The target was a transcriptional regulator with an XRE-family helix-turn-helix domain, from Pseudochelatococcus contaminans; domains of this family typically bind DNA. The sequence used may be only one domain of the protein.

Target sequence: MITPTQSKMARAALDWSIRDLARQAAVGVSTVTRFENGQGEPIPATVQAIKLALEAEGIRFTEHGVEMPALGGNDE

The binder was a 74-residue minibinder.

Starting design: SKKEARREFIDRMRKILAENPPETFTEDLLIELVESMAKFAREAGSKPVIFPNPETNKKEAKEQIEEQVKALSQ

A model of the two together, with the target as the first chain:
């Protein structure tokens, strides 16, 4: 499972707001906020939905860090 | 120009890194650096960007970012 900090880093890399991430992951805005602030116990399915939304945009979570894909434009 | 924009980005990153020794390298600073590096990569080029894991100690995290700034200067 990704950590709150990893989620913040991935969002920053995509220039996404919390609202953007919530929309892409199909979860509530308050759910993302509580997760990234470390509030309460994370629900595994919620964390997985967030992770998948970020990965769909090209983010990778590796032992070396959070990787952004090589191409910054909208072309593939 | 792209060459001028790249130089200004590299200078800004080096200044930030020089002003923030490892002892003061917070999560907020890391996020700010991620935002700057990602914005530059999107605007100036297509090089991969790797942001250090939060589990990396602060000295190693700073060194990884310094290495990537050097790579972006190429």
């Amino acid at each position: 499972m990704i950590t709150p900090t990893q989620s913040k880093m991935a969002r920053a890399a995509l220039d996404w707001s919390i609202r953007d991430l919530a929309r892409q992951a199909a979860v509530g805005v308050s759910t993302v906020t509580r997760f990234e602030n470390g509030q309460g116990e994370p629900i595994p399915a919620t964390v997985q939905a967030i992770k998948l939304a970020l990965e769909a945009e090209g983010i990778r979570f590796t032992e070396h860090g959070v990787e952004m894909p090589a191409l910054g434009g909208n072309d593939e | 120009s792209k060459k001028e924009a790249r130089r200004e980005f590299i200078d800004r990153m080096r200044k930030i890194l020089a002003e923030n020794p490892p002892e003061t390298f917070t999560e907020d600073l890391l996020i700010e650096l991620v935002e700057s590096m990602a914005k530059f990569a999107r605007e100036a080029g297509s090089k991969p960007v790797i942001f250090p894991n939060p589990e990396t100690n602060k000295k190693e995290a700073k060194e990884q970012i310094e290495e990537q700034v050097k790579a972006l200067s190429q």

Nothing here was tested at the bench: the structures and the effects on binding alike are a model's predictions.

In its modelled pose, the starting design used one helix and one strand. Along helix 2, Leu30, Ile31, Val34, Glu35 and Ala38 lay against a mostly nonpolar stretch of the target, Met9, Ala12 and Ala13, with Ile31 also on the target's Lys8 and Ala38 also on its Met68. At one end of that row, Glu27 paired with the target's Lys8 and hydrogen-bonded to its Thr5; at the other, the Arg42 side chain hydrogen-bonded to the backbone of the target's Ala13. The binder's strand ran beside the target's, with backbone hydrogen bonds from Val49 to Met68 and from Phe51 to Val66. In the loop beyond, the Asn53 side chain hydrogen-bonded to the target's Gln6 and to the backbone of its Glu63. This design was the first baseline.

The first candidate carried Ile31Thr, in helix 2. The substitution is predicted to be harmful. Ile31 had rested on the target's Lys8 and Met9; with Thr31 the model gave no dependable placement. Threonine is smaller and more polar, so it probably offered Met9 too little nonpolar surface. The baseline stayed as it was.

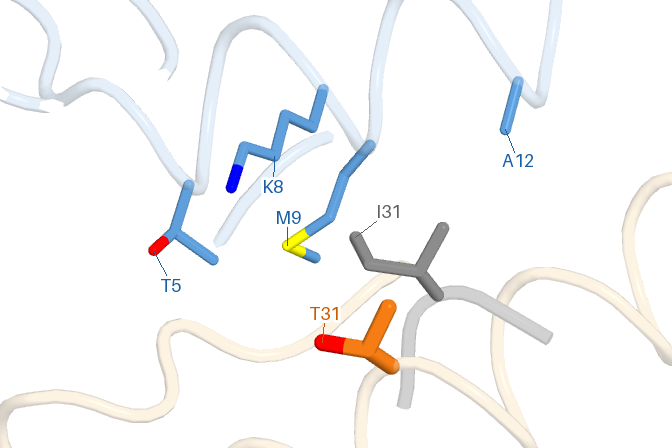
Ile31Thr, with the old side chain in gray, the new one in orange and the target's Thr5, Lys8, Met9 and Ala12 in blue. Here and below, any dashes link polar atoms that lie close in one sampled model; the text follows the consensus of the predictions, so the two can differ.

Next came Arg42Tyr, near the far end of the same helix. Predicted binding was reduced. Arg42 had hydrogen-bonded to the backbone of the target's Ala13 and covered part of its Met68, whereas the pose with Tyr42 could not be trusted. Tyrosine has no positive charge and a different shape, and it may not have replaced that combination. The starting design remained the baseline.

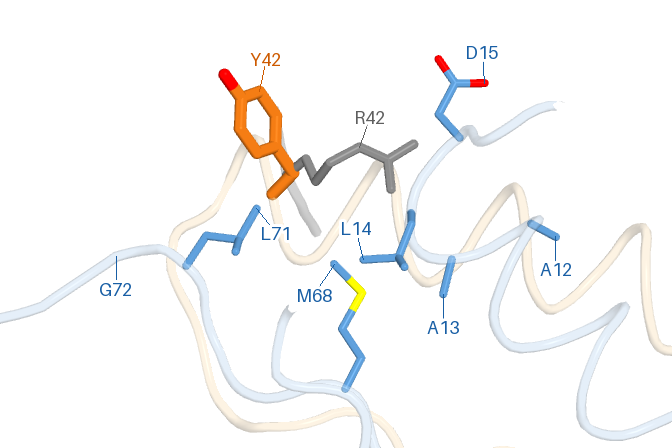
Arg42Tyr, near the target's Ala12, Ala13, Leu14, Asp15, Met68, Leu71 and Gly72.

The third candidate combined Ile31Met + Ser46Ala + Asn53Val, spanning helix 2 and two loops. Predicted affinity fell sharply, and no reliable pose emerged. Ser46 had only grazed the target's Ala70 and Leu71, but Asn53 had made two side-chain hydrogen bonds, to Gln6 and to the backbone of Glu63. Valine's side chain cannot make such bonds, a likely part of the loss, though the three changes were not separated. The baseline did not change.

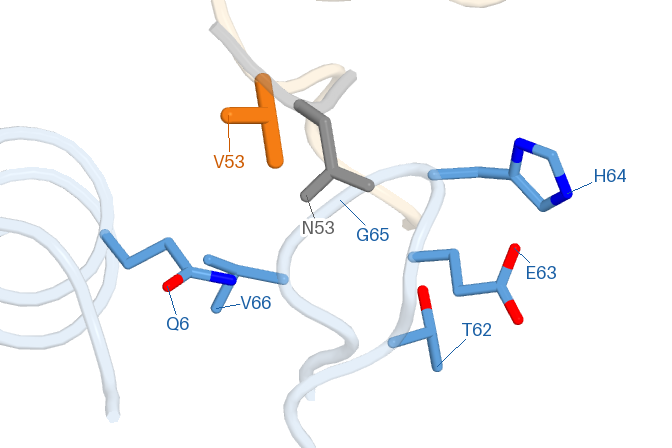
Asn53Val, beside the target's Gln6, Thr62, Glu63, His64, Gly65 and Val66.

Glu27Thr + Pro52Asp followed, one change in helix 2 and one in the strand. The pair is predicted to be deleterious. Thr27 only brushed the target's Thr5, and the salt bridge to Lys8 was gone, as expected once the negative charge was removed. Asp52 touched His64 and Gly65 as lightly as Pro52 had. The whole pose also moved, costing Ala38 its contact with Met68 and Asn53 both its hydrogen bonds, so neither change can be blamed alone. The pair was dropped.

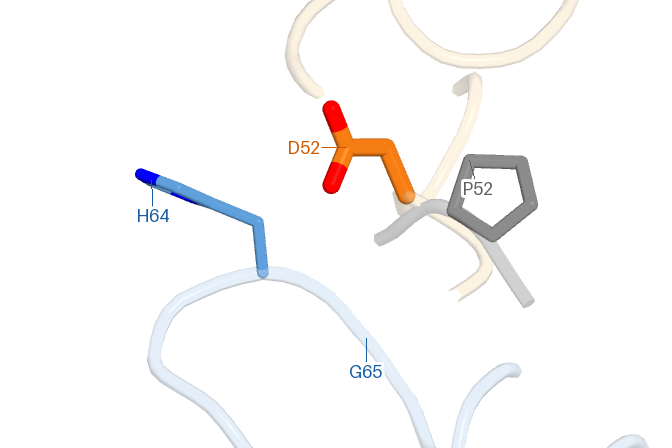
Pro52Asp, with the target's His64 and Gly65.

The next candidate paired Glu35Arg in helix 2 with Pro52His in the strand. The modelled interface improved. Arg35 still lay on the target's Ala12 and added a salt bridge to Asp15, where Glu35 had carried the same charge as that aspartate; this is a plausible source of the gain. His52 made only the slight contacts of Pro52. Glu55 gained a hydrogen bond to the target's Thr5, while Ala38 lost Met68 and Asn53 lost both hydrogen bonds. The two changes were not tested apart, and both entered the new baseline.

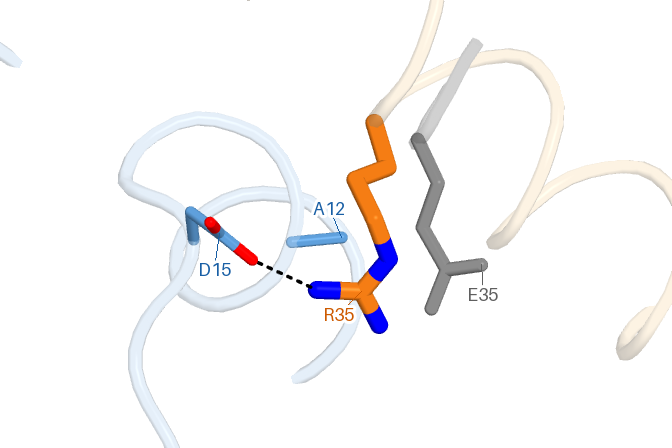
Glu35Arg, next to the target's Ala12 and Asp15.

Ala38Asn + Val49Ile + Ile50Arg came next, one change in helix 2 and two in the strand. Together they are predicted to be strongly harmful, with no trustworthy pose. Ala38 had sat against the target's Ala13, Val49 had paired through its backbone with Met68, and Ile50 had covered Glu67. Asparagine is larger and more polar than alanine, which may suit the spot by Ala13 poorly, but the shares of the three cannot be told apart. The baseline was kept.

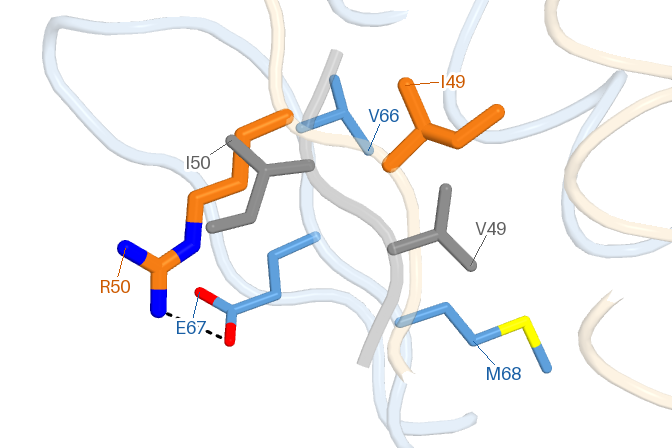
Val49Ile and Ile50Arg, along the target's Val66, Glu67 and Met68.

Arg42Tyr was then tried again, on the improved baseline and joined by Val49Pro. Predicted binding was reduced. Tyr42 kept contact with the target's Leu71 but lost Met68 and the hydrogen bond to the backbone of Ala13. Pro49 touched Met68, yet its backbone hydrogen bond there was gone; proline is generally a poor partner for such pairing. New contacts from Ala38 and Pro48 to Met68 evidently did not compensate. Neither change was carried forward.

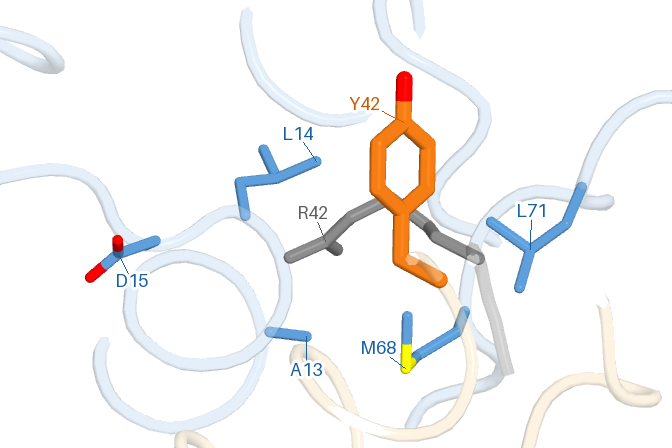
Arg42Tyr in the improved baseline, with the target's Ala13, Leu14, Asp15, Met68 and Leu71.

The next candidate carried Glu27Lys + Val34Asn in helix 2 and Pro54Glu in the loop after the strand. Predicted affinity dropped heavily, and the model reached no settled pose. Glu27 had paired with the target's Lys8, Val34 had covered Met9, Ala12 and Ala13, and Pro54 had rested on Thr5. Lys27 would set like charges together and Asn34 would put a polar group among nonpolar neighbors; either could contribute. The baseline stood.

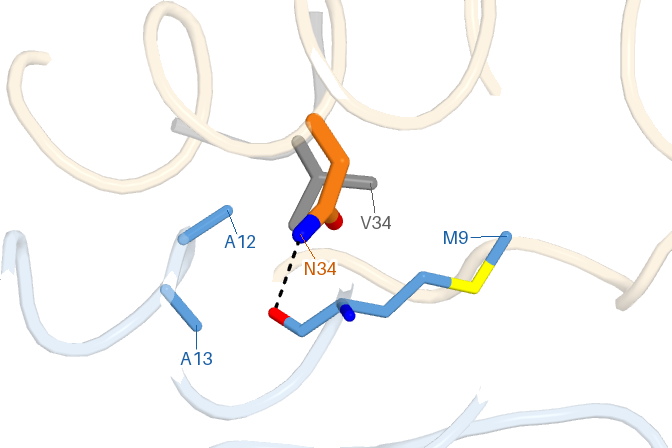
Val34Asn, facing the target's Met9, Ala12 and Ala13.

Ser46Gly, in the loop before the strand, was tested by itself. It is predicted to be beneficial. Ser46 had only skimmed the target's Ala70, and Gly46 skimmed Ala70 and Leu71. So small a difference does not explain the gain. Gly46 joined the baseline.

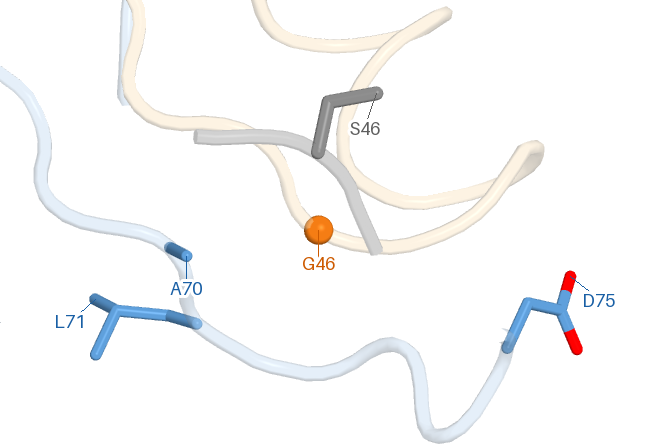
Ser46Gly, near the target's Ala70, Leu71 and Asp75.

Val49Leu + Glu55Lys changed the strand and the loop after it. The pair is predicted to be helpful. Leu49 kept both the backbone hydrogen bond to the target's Met68 and the contact with its side chain, and the larger nonpolar group may cover Met68 better. Lys55 gave up Glu55's hydrogen bond to Thr5 and merely grazed that residue; Asn53 moved onto Thr5 as Pro54 left it. This candidate could not apportion the credit, and both substitutions were kept.

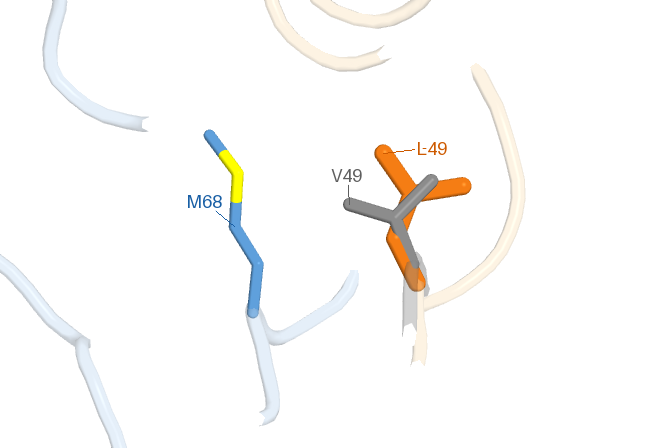
Val49Leu, against the target's Met68.

Arg35Lys + Leu49Lys was tried on that baseline. The modelled interface deteriorated badly. Lys35 preserved both the contact with the target's Ala12 and the salt bridge to Asp15. Lys49, by contrast, lost the backbone hydrogen bond and only skimmed Val66, Glu67 and Met68. A charged side chain is a poor match for Met68, so position 49 looks the likelier culprit, though the pair was not split. Both were discarded.

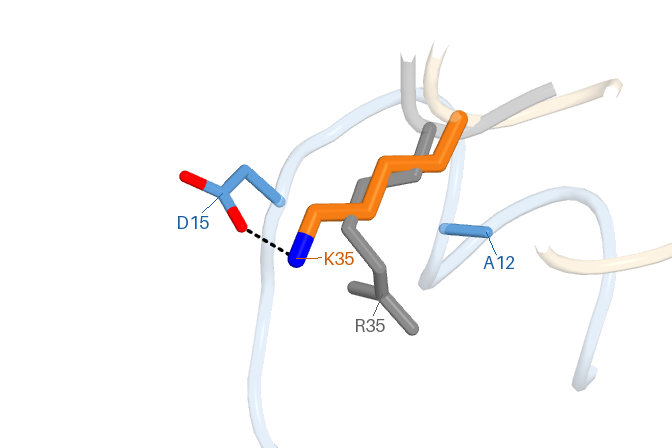
Arg35Lys, beside the target's Ala12 and Asp15.

Val34Trp was a single substitution in helix 2. It is predicted to be severely deleterious. Val34 had rested on the target's Ala12 and Ala13; Trp34 reached Met9 and Ala13 but left Ala12. Ile31, Phe51 and Pro54 all gained contact with Met9, while Asn53 lost Thr5. Tryptophan is probably too bulky here, so extra contacts did not amount to a better fit. Val34 stayed in the baseline.

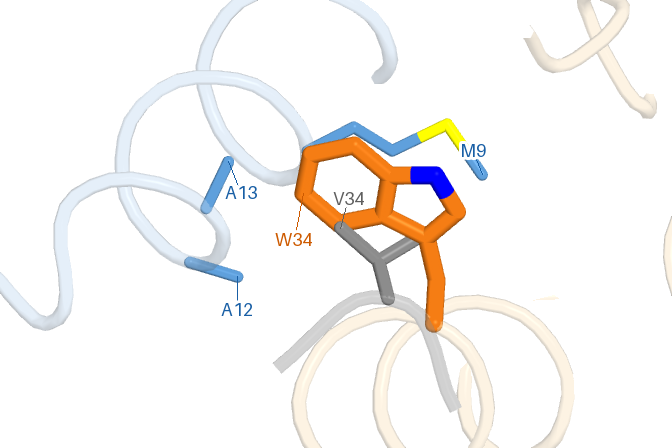
Val34Trp, among the target's Met9, Ala12 and Ala13.

Ile31Met + Val34Tyr + Arg35Glu altered three helix 2 positions at once. Predicted binding was greatly reduced. Met31 touched the target's Lys8 and Met9, and Tyr34 hydrogen-bonded to the backbone of Met9 while lying on Met9 and Ala12. Glu35 lost the salt bridge to Asp15, as its like charge would suggest, and Leu49 lost its backbone hydrogen bond to Met68. Arg42 gained one to the backbone of Ala12. The separate effects remain unknown, and the baseline was unchanged.

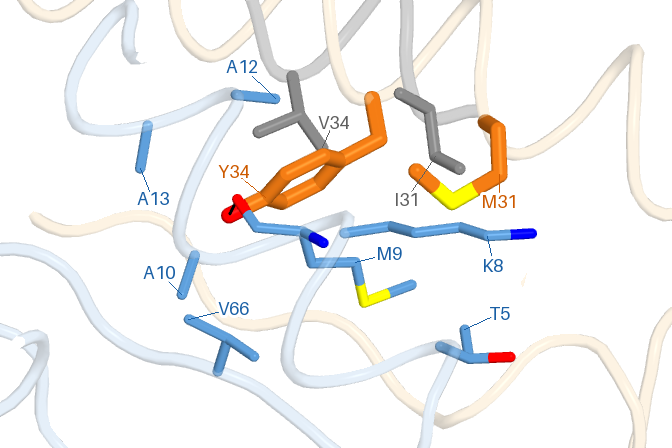
Ile31Met and Val34Tyr, near the target's Thr5, Lys8, Met9, Ala10, Ala12, Ala13 and Val66.

Leu49Val restored the original strand residue, alone. Predicted affinity fell steeply. Val49 kept the backbone hydrogen bond to the target's Met68 but lost the side-chain contact, consistent with valine's smaller size. Nearby, Val34 exchanged Ala12 for Met9, His52 left His64, and Asn53 exchanged Thr5 for His64. Leu49 was retained.

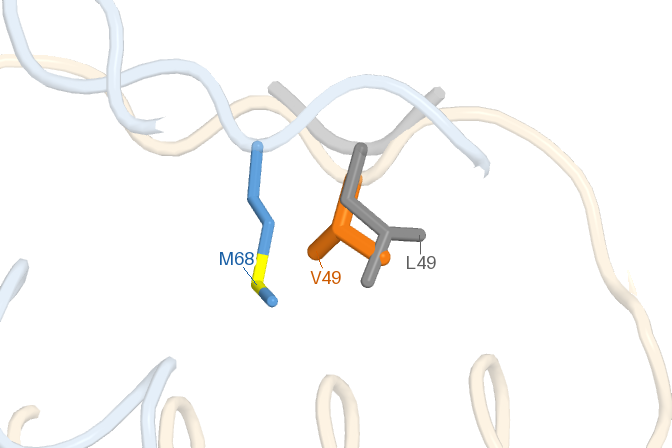
Leu49Val, at the target's Met68.

Ile31Asn in helix 2 was combined with Lys55Ala in the loop. The combination is predicted to be harmful. Asn31 left the target's Lys8 for Met9 and Ala12, and Ala55 grazed Thr5 much as Lys55 had, while Arg35 now lay against Asp15. A polar amide is a doubtful neighbor for Met9 and Ala12, which may matter more than the number of contacts. The baseline held.

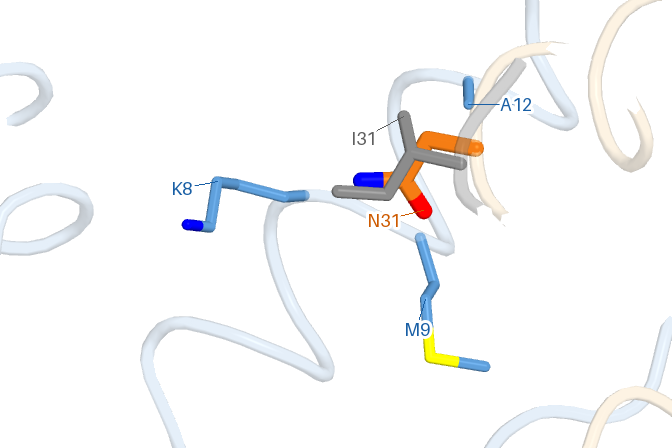
Ile31Asn, by the target's Lys8, Met9 and Ala12.

Ile31Leu + Val34Ile + Ser36Met again changed helix 2 in three places. Predicted binding was improved. Leu31 covered the target's Met9 as well as Lys8, and Ile34 reached Met9 while keeping Ala12 and Ala13. Neither Ser36 nor Met36 had a steady target contact. Arg35 lost its salt bridge to Asp15, so the gain probably came from broader nonpolar contact, though the three were not separated. All were carried forward.

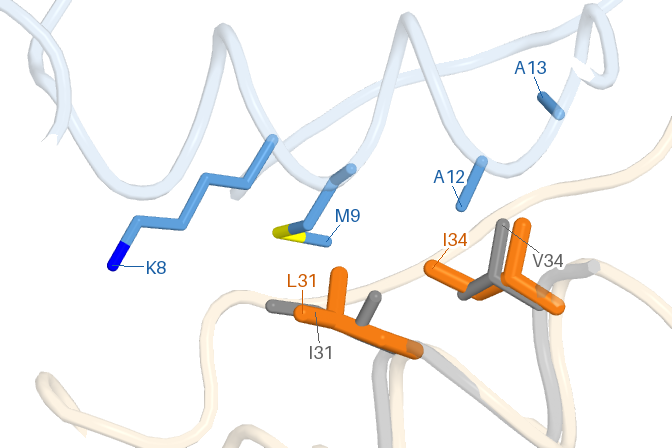
Ile31Leu and Val34Ile, over the target's Lys8, Met9, Ala12 and Ala13.

Phe40Leu in helix 2 was joined with Ile50Lys in the strand. The pair is predicted to be deleterious. Position 40 had no steady target contact before or after, Lys50 still lay against the target's Glu67, and Lys55 gained a hydrogen bond to Thr5. These contacts do not account for the loss. The baseline was left alone.

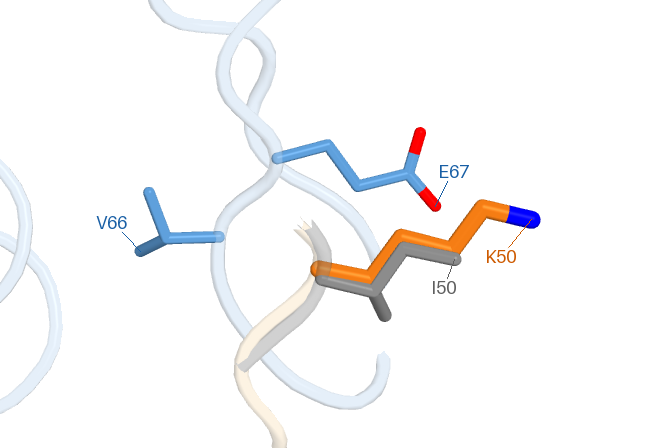
Ile50Lys, with the target's Val66 and Glu67.

The best design was therefore the one carrying Ile31Leu, Val34Ile, Glu35Arg, Ser36Met, Ser46Gly, Val49Leu, Pro52His and Glu55Lys. Its predicted binding is far better than that of the starting design.

Final design: SKKEARREFIDRMRKILAENPPETFTEDLLLELIRMMAKFAREAGGKPLIFHNPKTNKKEAKEQIEEQVKALSQ

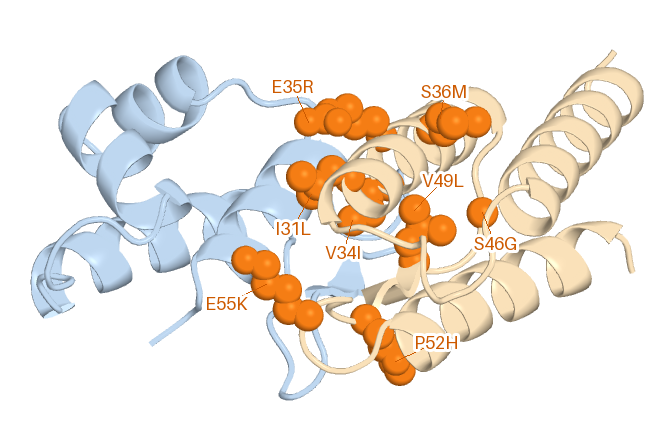
The whole final complex, with the target in pale blue, the binder in pale orange and the side chains changed from the start as orange spheres.

For this target, the predictions favor a nonpolar helix face over Met9, Ala12 and Ala13. Positions 31 and 34 want medium-sized aliphatic side chains: leucine and isoleucine came in with a gain, though together. Threonine at 31 and tryptophan at 34 each failed alone; the polar or aromatic alternatives tried there failed in company. Small Ala38 is best left in place, though its one replacement came with others.

Around that face, charge should complement the target. Glu27 suits Lys8, and both its replacements came in losing combinations. Arg35 suits Asp15, but its salt bridge is absent from the final model, so it does not appear essential. Arg42 is worth keeping for its hydrogen bond to the backbone of Ala13; tyrosine was unfavorable there both alone and in combination.

On the strand, Leu49 has the clearest support: returning it to valine was sharply unfavorable by itself. The position wants a nonpolar side chain large enough to cover Met68 and a backbone free to pair with it, which argues against lysine and proline. Ile50 is safer left over Glu67, since arginine and lysine both appeared in losing combinations. Glycine at 46 is favored for reasons the contacts do not reveal, and the individual effects of His52, Lys55 and Met36 remain unresolved.